The binder covers a stretch of strands and loops on a calcineurin-like phosphoesterase domain-containing protein from the DPANN group. The surface mixes aliphatic side chains with a few charges and exposed backbone.

Target sequence: MKIFITSDTHFSHGNIIGYTGRPFKTAEEMDNEIIKRWDKKVGKDDLVIHLGDFGLGSKEEIIGIKNQLNGTIILLKGNHDHKSTREAGFILIKGALEIGKIIFSHSPLLKEDIPKGFINVHGHIHEKESFNGINVSVEKTGYAPISLEELSEIIKEKAK

Starting minibinder, 64 residues: MKFTKEEFLEYVKKFEESGGDMKIFEKIIEKLSKYEGKLLRMKPEDPKNANKLLNVLYKLFYEQ

Structure prediction before any mutation:
């Protein structure tokens, strides 16, 4: 079982393409390409920690996309994860998830809220640079999940 | 003091028999955190999500 991290996929959210400069023409093209890149890296028995804002759409649309994605998905509830997403069968966590010295959150934490020796891994800010943590929004990760090993290398390089 | 697979499953059974008492879930996370020597903190949305998460934690820590 491998562990992957992703955030802010915004499946079926056509307006996100323009808002964040995603290199896709339509929501359908975007969804298909993100699913393809996800399934290329994530196996059926793997775990994905999704830091929030999975997608927009009806419950049936969200379930349809979830069924095309490999792995078991733990979802940190984001600002746009409404009832349709919450009822789609994800493993739902509210607030932050802490593993070792990593604090996973939907939104970036303020510097004063990050304990000494910890690092914040988050989404929410899409294409923008994180000042206090590591932004793993799909715009920063090539529209694919990153492995925990890849994340560890990013953390190591940031600590220099 | 190791948190064995058998002990983990006994706590999961207690959690299920209690109708999802979150104090039991928190005890399981506390014991896993102590055994692994790593901080673990998570807040499942509700007892159903807590139970799903316990199944993932079982596979992660005891099926290796």
């Amino acid at each position: 079982m491998k562990i992957f991290i992703t955030s802010d996929t915004h499946f079926s959210h056509g307006n996100i393409i323009g808002y964040t400069g995603r290199p896709f023409k339509t929501a359908e093209e975007m969804d298909n390409e993100i699913i393809k890149r996800w399934d290329k890296k994530v196996g059926k028995d793997d775990l994905v920690i999704h830091l929030g804002d999975f997608g927009l759409g009806s419950k049936e649309e969200i379930i349809g996309i979830k069924n095309q994605l490999n792995g078991t998905i733990i979802l940190l509830k984001g600002n746009h994860d409404h009832k349709s997403t919450r009822e789609a069968g994800f493993i739902l966590i509210k607030g932050a998830l802490e593993i070792g010295k990593i604090i996973f959150s939907h939104s970036p934490l303020l510097k004063e809220d990050i304990p000494k020796g910890f690092i914040n891994v988050h989404g929410h800010i899409h294409e923008k640079e994180s000042f206090n943590g590591i932004n793993v929004s799909v715009e920063k990760t090539g529209y694919a999940p990153i492995s925990l090993e890849e994340l560890s290398e990013i953390i190591k390089e940031k600590a220099k | 003091m190791k948190f064995t697979k058998e002990e983990f499953l006994e706590y999961v059974k207690k959690f299920e028999e209690s109708g999802g008492d979150m104090k039991i879930f928190e005890k399981i996370i506390e014991k896993l955190s102590k055994y692994e020597g790593k901080l673990l903190r998570m807040k499942p949305e509700d007892p159903k999500n807590a139970n799903k998460l316990l199944n993932v934690l079982y596979k992660l820590f005891y099926e290796q």

A binder loop, residues 38 to 45, runs along the target between Leu92 and Gly100 and makes backbone hydrogen bonds with it. The binder's third helix lies against target Ile91, Ile74, Leu47, Ile3 and Met1. Every structure and binding outcome here is computed, and none comes from measurement. Each trial alters the best design so far, called the parent, and substitutions are always in the binder.

The first trial changes glutamate 45 to aspartate. The glutamate rests against target Leu92 and shares a backbone hydrogen bond with it. Against the parent, the predicted advantage lies with the parent, by a wide margin. The variant has no reliable placement on the target, so the cost of the shorter side chain cannot be traced to a contact.

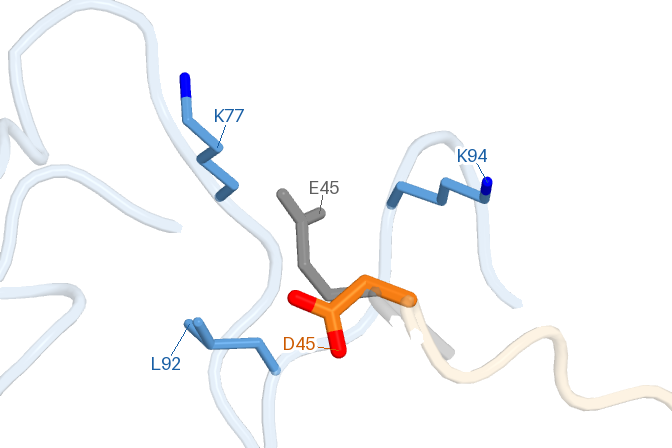
Glutamate 45 to aspartate near target Lys77, Leu92 and Lys94, with the old side chain gray, the new one orange and target residues blue. Dashes in these pictures mark polar contacts in a single prediction; some don't hold up in repeat predictions, and the text doesn't count them.

The second trial changes arginine 41, which lies against target Glu98 and bonds to it backbone to backbone, to lysine. This variant is predicted to bind far worse. Lysine keeps both interactions, while binder Leu53 loses touch with target Ile74. These small differences do not explain so large a drop.

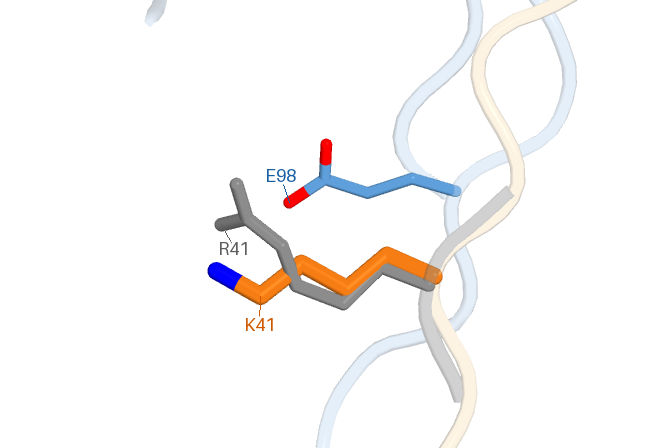
Arginine 41 to lysine beside target Glu98.

The third trial pairs lysine 38 to asparagine with arginine 41 to leucine. The old residues touch target Gly100 and Glu98, respectively. The pair leaves a much weaker predicted binder, with no dependable docking arrangement. Removing a positive charge beside Glu98 may contribute, but neither substitution is tested alone.

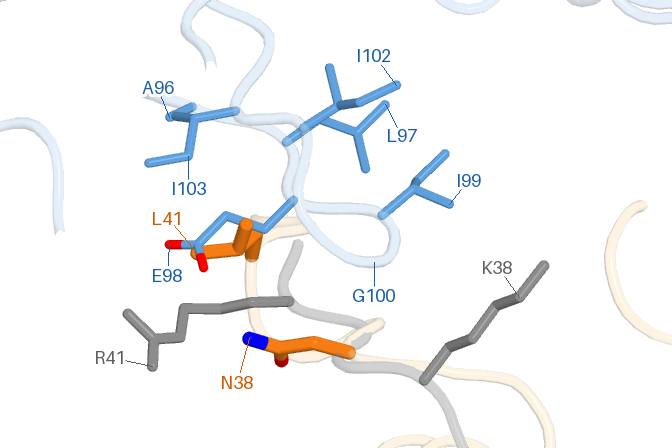
Lysine 38 to asparagine and arginine 41 to leucine, laid onto the parent's pose near target Glu98, Ile99 and Gly100.

The fourth trial changes leucine 53, a helix residue seated on target Ile74 and Ile91, to phenylalanine. The computed comparison strongly favors the parent. The variant's position is uncertain; plausibly, a rigid ring is too bulky to sit between the helix and these branched side chains.

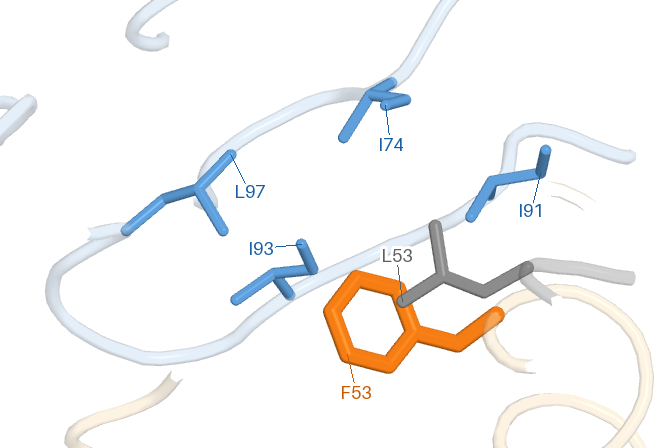
Leucine 53 to phenylalanine among target Ile74, Ile91, Ile93 and Leu97.

The fifth trial changes lysine 43 to tyrosine. This loop residue meets the target only through a backbone hydrogen bond with Lys94. Predicted binding is far worse. The bond survives and the ring gains no contact, so the loss may reflect the missing charge or an effect on the loop's shape.

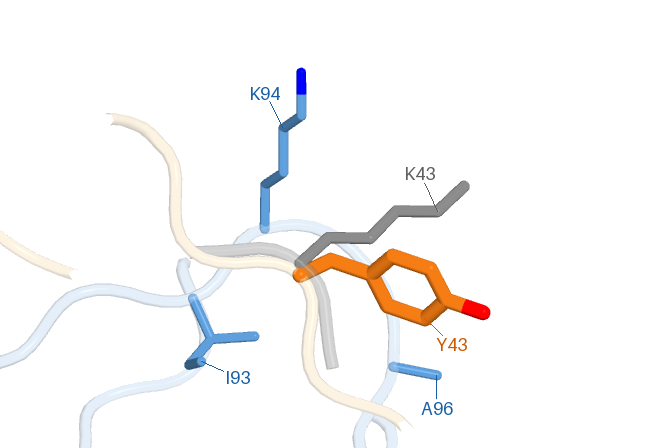
Lysine 43 to tyrosine near target Ile93, Lys94 and Ala96.

The sixth trial changes asparagine 49 to serine in the third helix. The asparagine touches target Leu92 and hydrogen-bonds to its backbone. The substitution yields a stronger predicted binder, which becomes the parent. Serine keeps both interactions and also meets target Ile91. Binder Lys52 gains a hydrogen bond to the backbone of target Gly89, although binder Leu53 parts from target Ile74. A smaller polar side chain probably lets the helix settle closer while still satisfying the target's backbone.

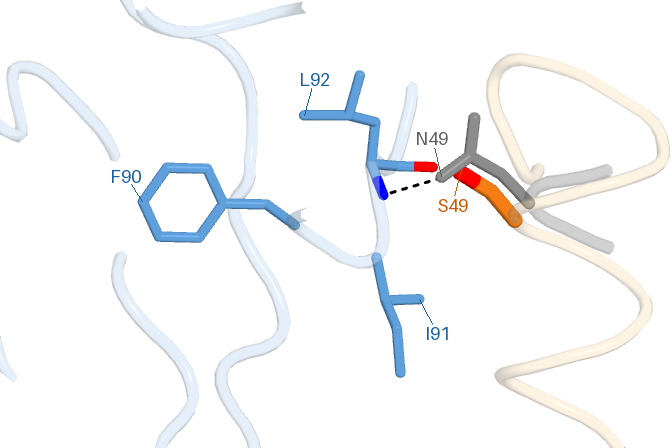
Asparagine 49 to serine beside target Phe90, Ile91 and Leu92.

The seventh trial combines arginine 41 to lysine with methionine 42 to isoleucine. In this parent the arginine also forms a salt bridge with target Glu98, and the methionine lies on target Leu97. The prediction is a tie, so the parent stays. Lysine keeps the backbone bond and the contact but lacks the salt bridge, and isoleucine still covers Leu97. The lysine that fared badly before is tolerated here, perhaps because of Ser49 or Ile42.

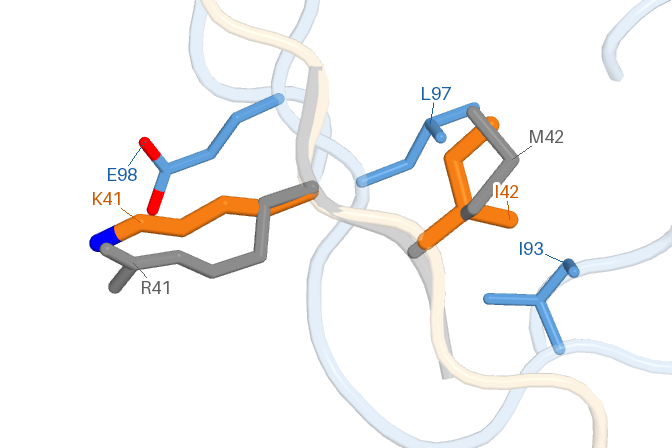
Arginine 41 to lysine and methionine 42 to isoleucine near target Ile93, Leu97 and Glu98.

The eighth trial changes lysine 43, still bonded by its backbone to target Lys94, to arginine. The variant is expected to bind about as well and is not adopted. Arginine preserves the bond and adds a contact with Lys94. Unlike tyrosine, it is long, flexible and positive, which may be why it can replace lysine.

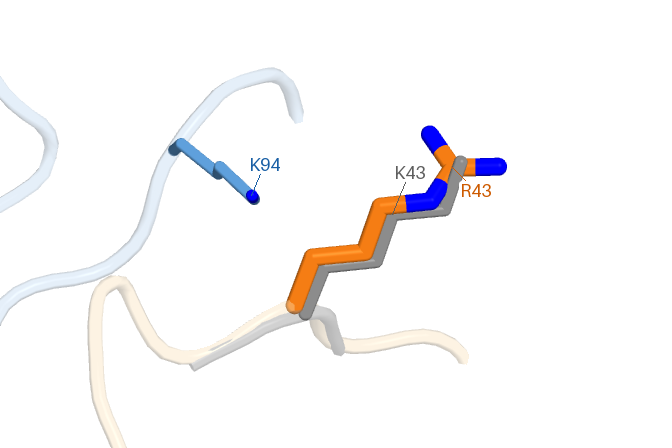
Lysine 43 to arginine beside target Lys94.

The ninth trial changes leucine 39 to alanine. This loop leucine touches target Gly100 and Phe118 and has a backbone hydrogen bond with Gly100. The result is an equally good binder in the prediction, and leucine stays. Alanine retains only the backbone bond, suggesting that the hydrophobic contact with Phe118 is worth little.

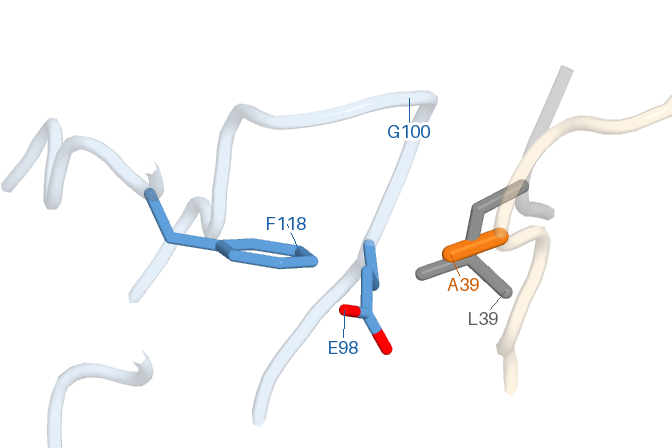
Leucine 39 to alanine near target Glu98, Gly100 and Phe118.

The tenth trial changes the neighboring leucine 40, which rests on target Ile99, to asparagine. The parent holds a large predicted advantage. Asparagine touches target Glu98 instead, binder Leu39 loses its hold on target Gly100 and Phe118, and the backbone bond to Gly100 passes to binder Lys38. Leu40 appears to be a hydrophobic anchor that keeps the loop in register.

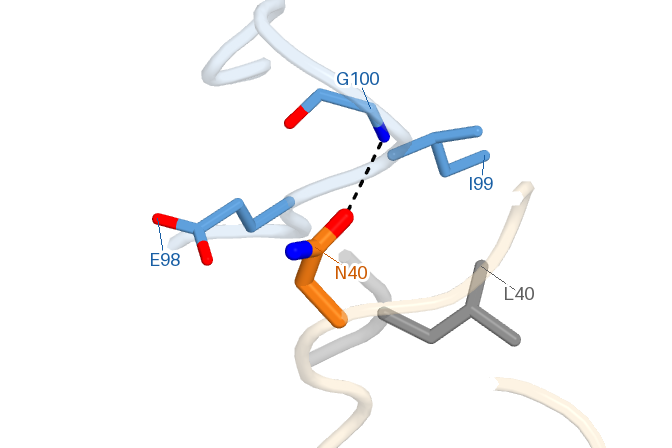
Leucine 40 to asparagine beside target Glu98, Ile99 and Gly100.

The eleventh trial changes serine 49 to arginine. The serine fits against target Ile91 and Leu92 and bonds to the backbone of the latter. Modelled binding is far worse, and no trustworthy arrangement of the complex emerges. A long, charged side chain probably finds no room where serine sits so close.

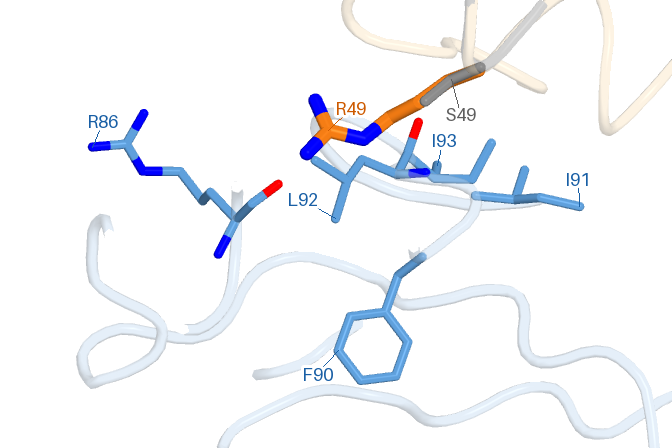
Serine 49 to arginine, laid onto the parent's pose near target Arg86, Ile91 and Leu92.

The twelfth trial pairs valine 56 to isoleucine with lysine 59 to arginine. These helix residues touch target Leu47 and Met1, respectively. Together the substitutions leave predicted binding about the same, and neither is kept. Isoleucine reaches target Ile74 as well as Leu47, and binder Leu53 regains Ile74, while arginine only grazes target Met1, Asp45 and Thr72. This end of the helix seems to accept conservative changes without rewarding them.

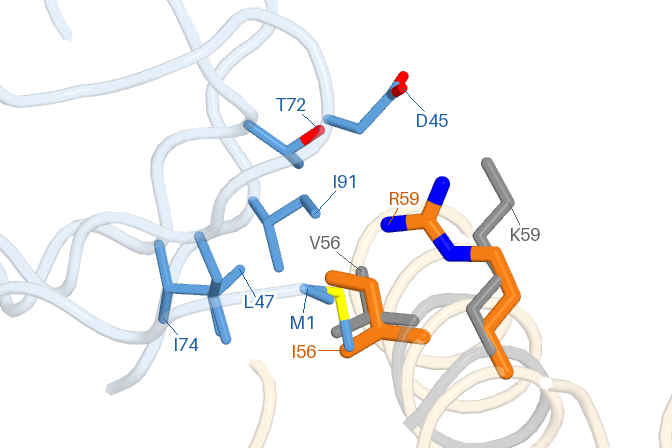
Valine 56 to isoleucine and lysine 59 to arginine near target Met1, Leu47, Thr72 and Ile74.

The thirteenth trial returns to glutamate 45 to aspartate, now alongside Ser49. Here the glutamate forms a salt bridge with target Lys77 in addition to its interactions with Leu92. The computed comparison is level, and glutamate stays. Aspartate keeps all of these and lies against Lys77, while binder Leu53 gains target Ile74 and Ile93. Since the same substitution was very costly in the starting design, Ser49 may make the interface more forgiving.

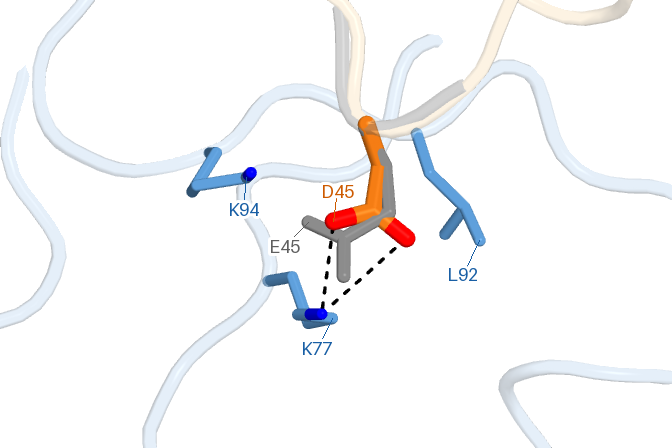
Glutamate 45 to aspartate in the Ser49 design, near target Lys77, Leu92 and Lys94.

The fourteenth trial changes both lysine 43 and serine 49 to phenylalanine. The lysine bonds to the backbone of target Lys94, and the serine sits against target Ile91 and Leu92. The variant is predicted to bind far worse and cannot be placed with any certainty. Either ring could be responsible, as tyrosine at 43 and arginine at 49 each fared badly alone.

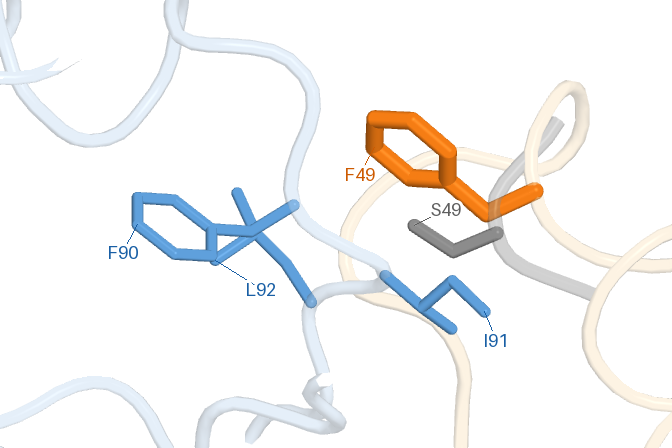
Serine 49 to phenylalanine beside target Phe90, Ile91 and Leu92.

The fifteenth trial changes leucine 39, still touching target Gly100 and Phe118, to asparagine. This makes a stronger predicted binder and a new parent. Asparagine gives up Phe118 but keeps the contact and backbone bond with Gly100, and its side chain hydrogen-bonds to target Glu98 and the Gly100 backbone. Because alanine made no difference, the gain probably comes from these new bonds rather than from removing the leucine.

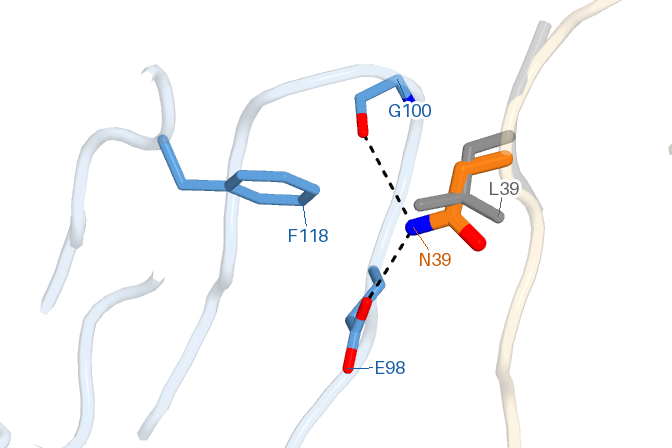
Leucine 39 to asparagine near target Glu98, Gly100 and Phe118.

The sixteenth trial combines lysine 38 to isoleucine with glutamate 45 to tryptophan. In this parent the lysine has no consistent target contact, and the glutamate has its contact and backbone bond with target Leu92. The predicted advantage goes to the variant, and both substitutions are kept. Isoleucine rests on target Gly100. Tryptophan keeps the backbone bond and spreads across target Lys77, Arg86, Leu92 and Lys94, while binder Lys59 leaves target Met1. An indole suits the aliphatic stems and positive tips of lysine and arginine, but its share of the gain cannot be separated from the isoleucine's.

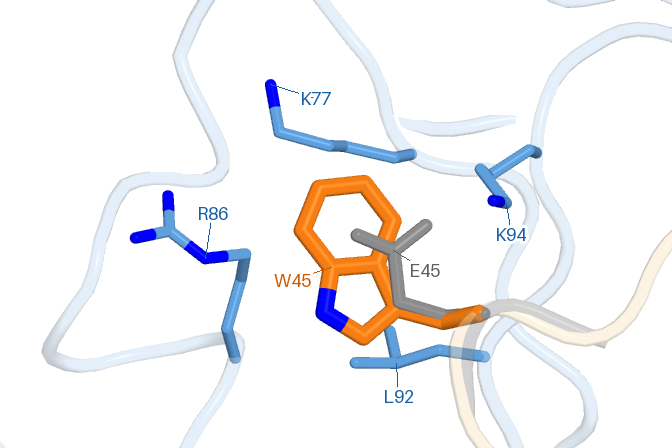
Glutamate 45 to tryptophan among target Lys77, Arg86, Leu92 and Lys94.

This variant is the best design overall, carrying Ile38, Asn39, Trp45 and Ser49. It is predicted to bind far better than the starting design, with a confidently modelled interface.

Final sequence: MKFTKEEFLEYVKKFEESGGDMKIFEKIIEKLSKYEGINLRMKPWDPKSANKLLNVLYKLFYEQ

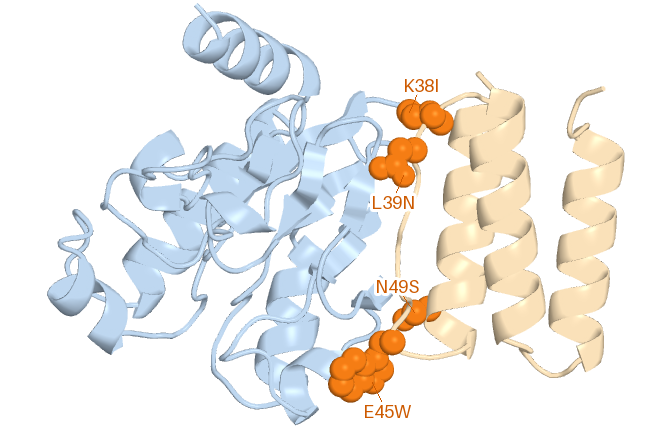
The final complex, with the target pale blue, the binder pale orange and side chains that differ from the start as orange spheres.

For this target, the predictions favor a loop that pairs its backbone with target Gly100, Glu98, Lys94 and Leu92. They favor a hydrogen-bonding side chain at binder position 39, a hydrophobic anchor at 40 against target Ile99, and a nonpolar residue at 42 over target Leu97. Arginine is the safest choice at 41, and lysine or arginine serves at 43. Tryptophan at 45 is favored in company with isoleucine at 38. On the helix, the predictions prefer a small polar residue at 49 that bonds to the backbone of target Leu92, with aliphatic residues at 53 and 56 covering target Ile74, Ile91 and Leu47.

They argue against bulk at binder position 49, aromatic rings at 43 and 53, and a polar residue at 40. Even conservative changes at 41 and 45 call for care, because their predicted effect depends on the rest of the binder.